Q: The target is DNA primase from Pseudomonas, possibly a single domain: MRKPVDDPYGFELPVPAPRVVVTQKKQRTGSFHLFVDLVPTSAWFSNLRAELSPGEWKSCAAFVAKRAGYCCEICEGRGPKWPVECHERWAFDEATGVQKLVALEALCPDCHEATHIGLAQARGHYERAASHLMRVNGWSAEEVKSHLREAVTVFKRRSDRPWQLDASLLIQLPIRLSEKSRALIERHASAAKILPGTSTRDQLIEQTLGR

The starting design is a 69-residue minibinder: SLSEKLNEHVSLVKSGDFAKSPEKREELKNLLKTLPEENIIGALYFFMEEAPNEENKEAIIEIVREVLK

Predicted complex (target, then binder):
Amino acid sequence: MRKPVDDPYGFELPVPAPRVVVTQKKQRTGSFHLFVDLVPTSAWFSNLRAELSPGEWKSCAAFVAKRAGYCCEICEGRGPKWPVECHERWAFDEATGVQKLVALEALCPDCHEATHIGLAQARGHYERAASHLMRVNGWSAEEVKSHLREAVTVFKRRSDRPWQLDASLLIQLPIRLSEKSRALIERHASAAKILPGTSTRDQLIEQTLGR
Amino acid sequence: SLSEKLNEHVSLVKSGDFAKSPEKREELKNLLKTLPEENIIGALYFFMEEAPNEENKEAIIEIVREVLK
């Protein structure tokens, strides 16, 4: 039985049905795998924590959980204490130097831990994160190791250049953002639009570092 | 284990003078050079969680970039 308004994780959403859950379930079979996502060093301080207050992030996370019907969008499972956590999906455009927020996803805690396997390793939980990748993706231990090597290669490449943040997706969500947060998101998104599809490394470095 | 090795060195990044101490920075760099690349990334996450201020976090980032080149 659903509680209509008292639970931020209730099944009654401002949007009547989580279209993503139904569509992703169909498209997810055989098409979506859980991938490791390593935060590049050059993007470490320009993530959403720089643009949103903790309360605003919590609002985003609550909306995303509700939209997903409180089920993991990858494995369809739920956590034991809370069903899902909010994960940022970024696209890194090498031609423009833009790091664009392309989705917010609801992941169960196990999938979220596994996608952040670098953090899991730091906390002594590598083996359970790797096991989860094997189970969800149908991968062998060697396939997990191969994927991690690929993720490290991508991490190193992305870490060797600056990135202009574009989190304009957040303005389109039905959540309240402060005028400060909205203005910052819009300013960064506007700066991203003036970077044409081909730009020099020096030009990007100057814009990112303020030189 | 990696966790034990990282904990043995965590005091470096927790000290207030880490970012300005060439000796402490070199000690962290030498630790990271002993690790496989995937473990260096795990160490990055570990030390970034433990560092008390932005100055130390920036120094950790710089050291990791140098080691991974």

How does it sit?

A: Mainly on its third and fourth helices. Binder Ile41, Leu44 and Tyr45 lie across target Leu38, Trp44, Leu119 and Phe155, while binder Glu37 and Glu49 form salt bridges with target Lys156 and Arg123. All structures and outcomes here are computed, not measured.

Q: What does phenylalanine in place of Leu44, in the third helix, do?

A: It ranks far higher and becomes the parent sequence, the basis for further mutations and comparisons. The ring keeps leucine's contacts with target Trp44 and Phe155 and adds target Thr41, probably filling this aromatic patch more fully.

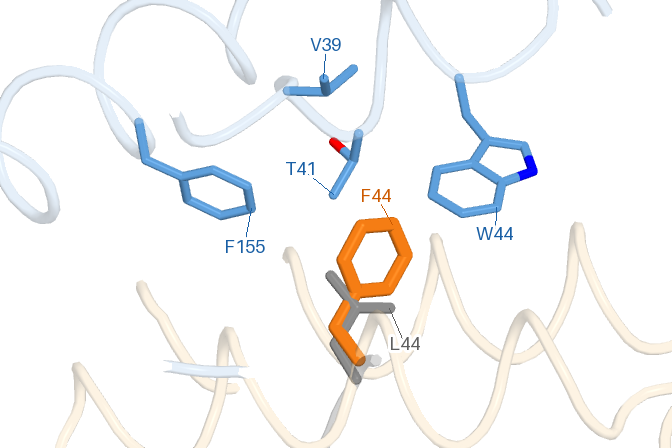
Phenylalanine (orange, new) in place of Leu44 (gray, old), with target Thr41, Trp44 and Phe155 (blue). Only one of the repeated predictions is pictured each time, with dashes for its possible hydrogen bonds; some don't hold up in repeat predictions, and the text doesn't count them.

Q: And glutamine in place of Asn39, in the same helix?

A: This design is predicted to bind better and is carried forward. Asparagine only grazes target Gln121 in the parent sequence, whereas glutamine rests against it, plausibly through its extra reach.

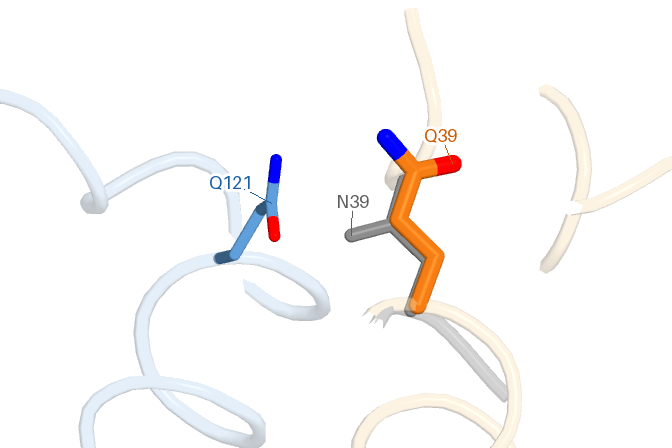
Glutamine in place of Asn39, with target Gln121.

Q: What about glutamine in place of nearby Ile41?

A: It ranks lower and is dropped. Glutamine keeps target Leu38 and Phe155 but loses Val152, and binder Tyr45 loses its hydrogen bond to the backbone of target Val39. A long polar side chain may fit this hydrophobic spot poorly.

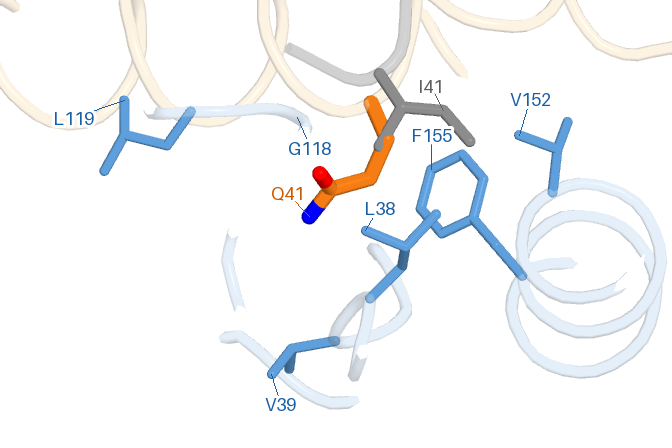
Glutamine in place of Ile41, with target Leu38, Val152 and Phe155.

Q: Suppose a design combines phenylalanine in place of Glu38, threonine in place of Ile41, glutamine in place of Tyr45 and phenylalanine in place of Leu68?

A: It ranks higher and becomes the parent sequence. Where glutamate meets only target Leu148, binder Phe38 also reaches target Phe11, Ile117, Gly118, Gln121 and Val152, a largely nonpolar pocket that should suit a ring. Binder Thr41 retains target Leu38 and Phe155. Binder Gln45 retains target Trp44 and Leu119 but lacks tyrosine's hydrogen bond. On the fourth helix, Phe68 meets target Phe155 and Lys156, as leucine does. No single mutation can take the credit, since all four arrive together.

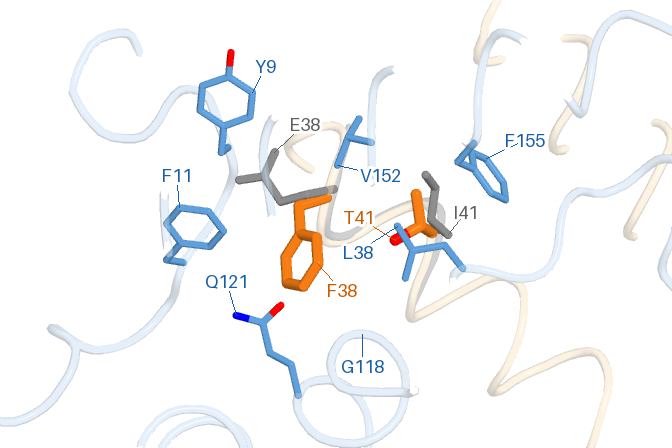
Phenylalanine in place of Glu38 and threonine in place of Ile41, old binder overlaid on the new pose, with target Phe11, Leu38, Val152 and Phe155.

Q: How does tyrosine in place of Phe44 fare?

A: It is predicted to bind far worse, so phenylalanine stays. The ring still meets target Thr41, Trp44 and Phe155, but binder Phe38 loses target Ile117 and Gly118. The added hydroxyl may be hard to bury without disturbing the surrounding fit.

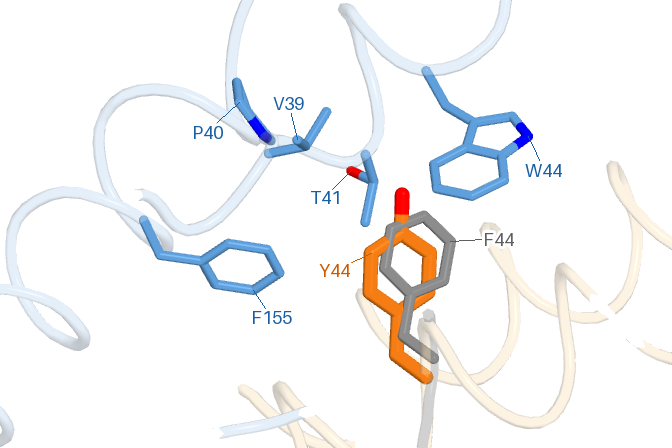
Tyrosine in place of Phe44, with target Thr41, Trp44 and Phe155.

Q: And asparagine in place of Gly42, in the third helix?

A: That ranks far lower. Glycine sits lightly against target Gly118, Leu119 and Ala122. Asparagine presses on the first two and hydrogen-bonds to the Leu119 backbone, but binder Phe38 loses target Ile117 and Gln121. A side chain here probably keeps the helix from settling close.

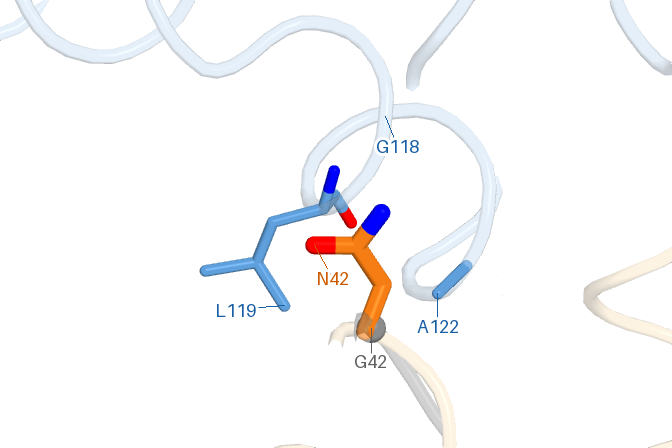
Asparagine in place of Gly42, old binder overlaid on the new pose, with target Gly118, Leu119 and Ala122.

Q: In the first helix, what about phenylalanine in place of Leu6?

A: The design ranks far lower. Either side chain touches target Ala122, but binder Leu2 now loses target Gln121 and Ala122, suggesting that the ring crowds out its neighbor.

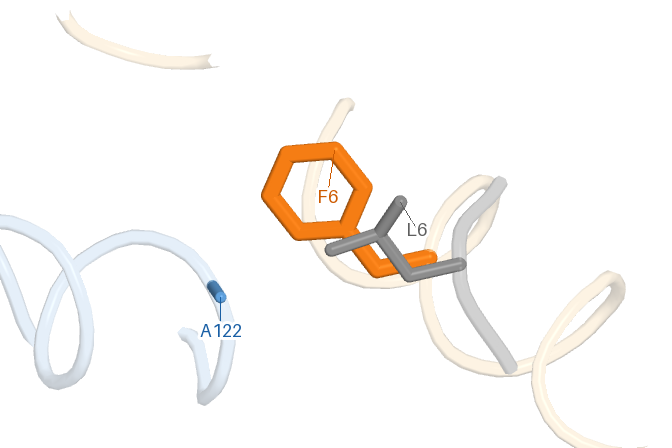
Phenylalanine in place of Leu6, with target Ala122.

Q: What does glutamine in place of Arg65 do in the fourth helix?

A: It ranks about the same, so arginine stays. Arginine only skims target Thr41, Ser42 and Ser159, while glutamine hydrogen-bonds to that threonine. The bond may merely replace one with water.

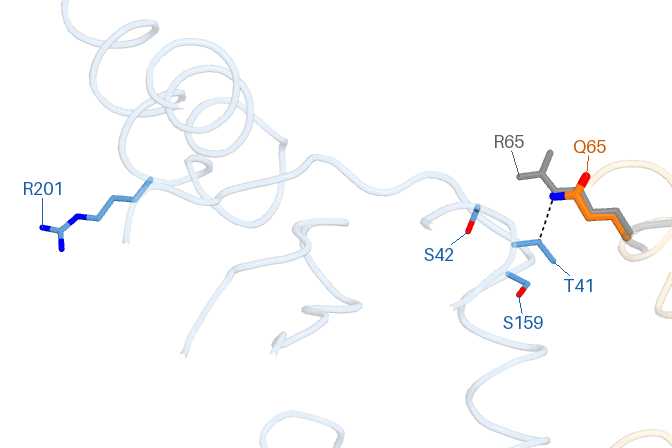
Glutamine in place of Arg65, with target Thr41, Ser42 and Ser159.

Q: How about alanine in place of Ser3, lysine in place of Thr34, methionine in place of Arg65 and proline in place of Phe68?

A: Together they rank far lower. The pose shifts, binder Pro68 gives up target Phe155 and Lys156, and binder Glu37 loses its salt bridge. Binder Met65 reaches target Arg201 and Leu204, while binder Ala3 loosens serine's contact with target Arg123. Position 34, in the second helix, has no stable contact either way. Proline may disrupt the fourth helix's end, but its effect is not isolated.

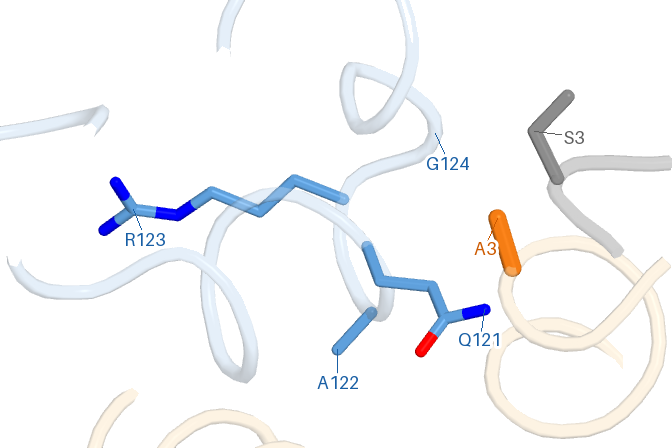
Alanine in place of Ser3, with target Gln121 through Gly124.

Q: And glutamine in place of Ser3, on its own?

A: The ranking is essentially unchanged, and serine stays. From the first helix, glutamine keeps the contact with target Arg123, hydrogen-bonds to its backbone and adds target Gly124, with no evident benefit.

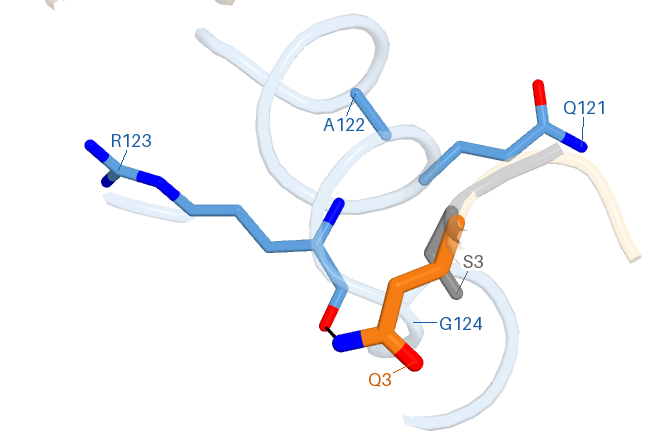
Glutamine in place of Ser3, with target Arg123 and Gly124.

Q: What about valine in place of Ser3?

A: It ranks about level with the parent sequence and is not kept. Valine only brushes target Gln121 through Gly124, so serine's contact with target Arg123 seems to matter little.

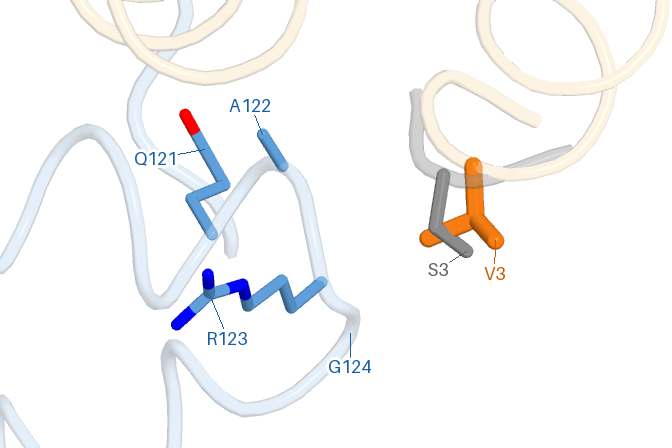
Valine in place of Ser3, with target Gln121 through Gly124.

Q: How does valine in place of Ile61, in the fourth helix, compare?

A: Predicted binding is about the same, and isoleucine stays. Valine keeps target Phe45 and adds target Thr41, so the smaller branched side chain appears sufficient.

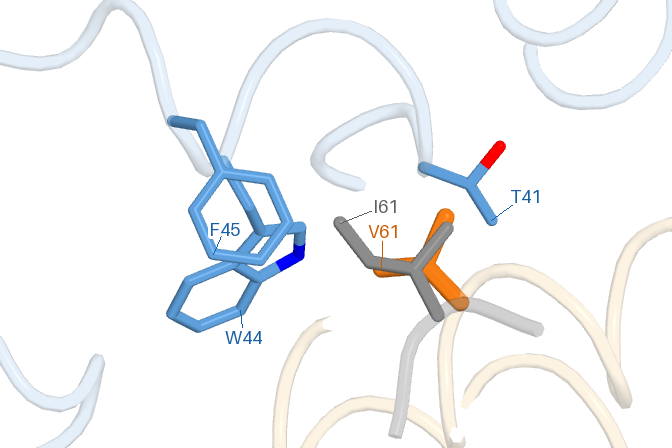
Valine in place of Ile61, with target Thr41, Trp44 and Phe45.

Q: And lysine in place of Leu2, in the first helix?

A: It is predicted to bind worse. Leucine lies against target Gln121 and Ala122, whereas lysine finds no lasting contact and the binder sits differently. A charged side chain may be a poor substitute for that nonpolar packing.

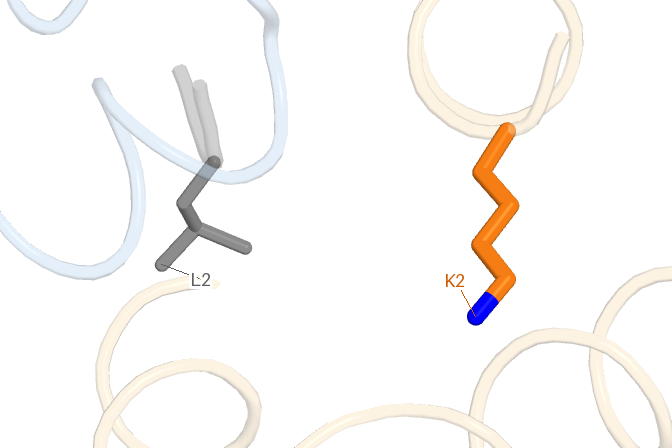
Lysine in place of Leu2, old binder overlaid on the new pose, with no target residue near enough to draw.

Q: What happens with histidine in place of Ser3, isoleucine in place of Gly42, leucine in place of Val64 and threonine in place of Phe68?

A: This design ranks far lower. In a shifted pose, binder Ile42 meets target Ile117 and Gly118, which binder Phe38 loses. Binder His3 hydrogen-bonds to the backbone of target Ala122, binder Leu64 trades target Thr41 for Phe155, and binder Thr68 loses that same ring. Crowding at position 42 would echo the asparagine result, though the four mutations cannot be separated.

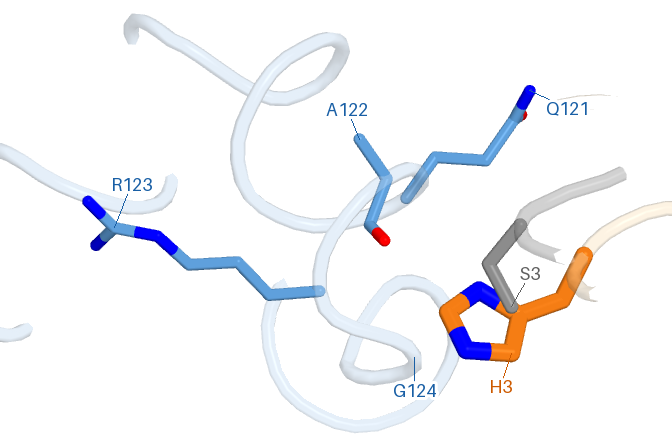
Histidine in place of Ser3, with target Gln121 through Gly124.

Q: What about proline in place of Leu2?

A: It ranks lower. As with lysine, the contacts with target Gln121 and Ala122 disappear and the pose changes, suggesting that leucine helps orient the binder.

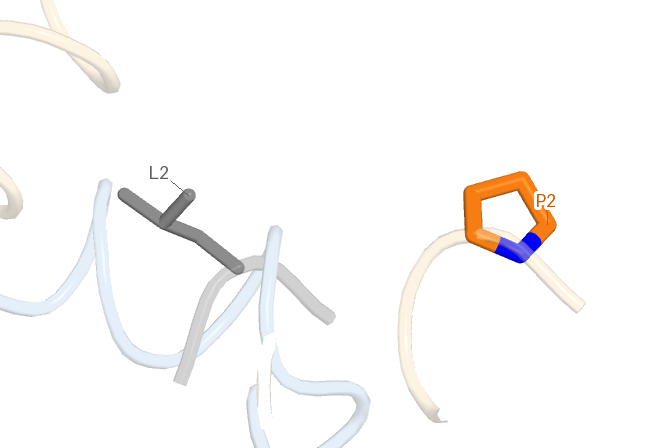
Proline in place of Leu2, old binder overlaid on the new pose, with no target residue near enough to draw.

Q: And tyrosine in place of Ser3?

A: The ranking hardly moves, so serine remains. Tyrosine touches target Ala122 as well as Arg123, at what seems a tolerant edge of the interface.

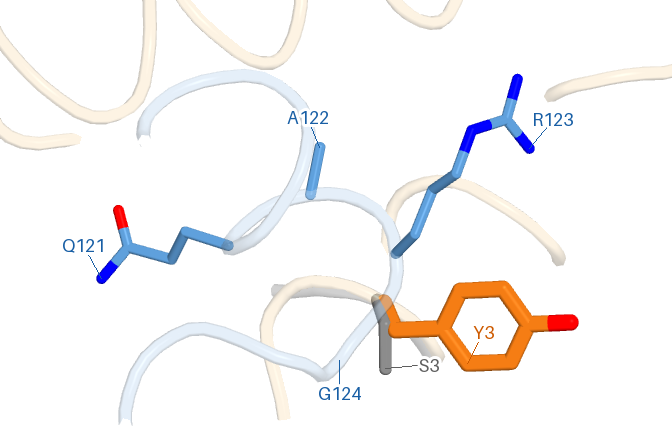
Tyrosine in place of Ser3, with target Ala122 and Arg123.

Q: How does methionine in place of Leu6 fare?

A: It ranks far lower. Leucine rests on target Ala122, but the methionine design has no reliably modelled pose, so contacts cannot explain the result.

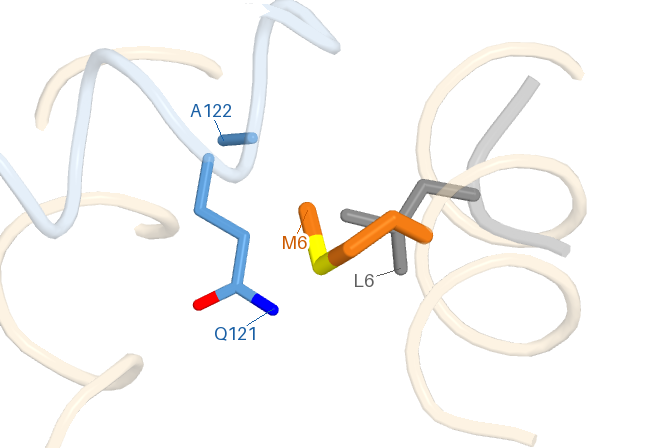
Methionine in place of Leu6, with target Gln121 and Ala122.

Q: Which design is best overall?

A: The one carrying Phe38, Gln39, Thr41, Phe44, Gln45 and Phe68, which ranks far higher than the start and has a confidently predicted interface: SLSEKLNEHVSLVKSGDFAKSPEKREELKNLLKTLPEFQITGAFQFFMEEAPNEENKEAIIEIVREVFK

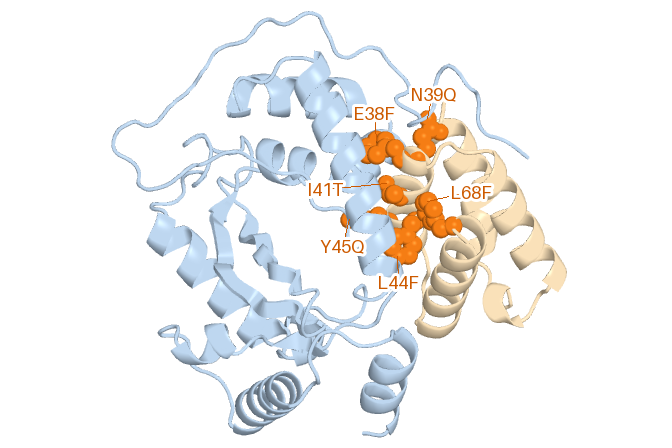
The final complex, with the target pale blue, the binder pale orange and side chains that differ from the start as orange spheres.

Q: What does this target want from a binder?

A: The predictions favor a close-fitting third helix, with phenylalanine at 44 against target Trp44 and Phe155, glutamine at 39 and glycine at 42. As a group, they favor phenylalanine at 38 in the nonpolar pocket, threonine at 41, glutamine at 45 and phenylalanine at 68 against target Phe155. Binder Leu2 and Leu6 are preferred beside target Ala122. Binder Glu37 and Glu49 supply salt bridges, though neither is varied, and positions 3, 61 and 65 tolerate the single mutations tried.

On the binder, the predictions argue against a ring hydroxyl at 44, glutamine at 41, added bulk at 42 and replacing Leu2 or Leu6. They favor preserving the nonpolar fit over adding hydrogen bonds.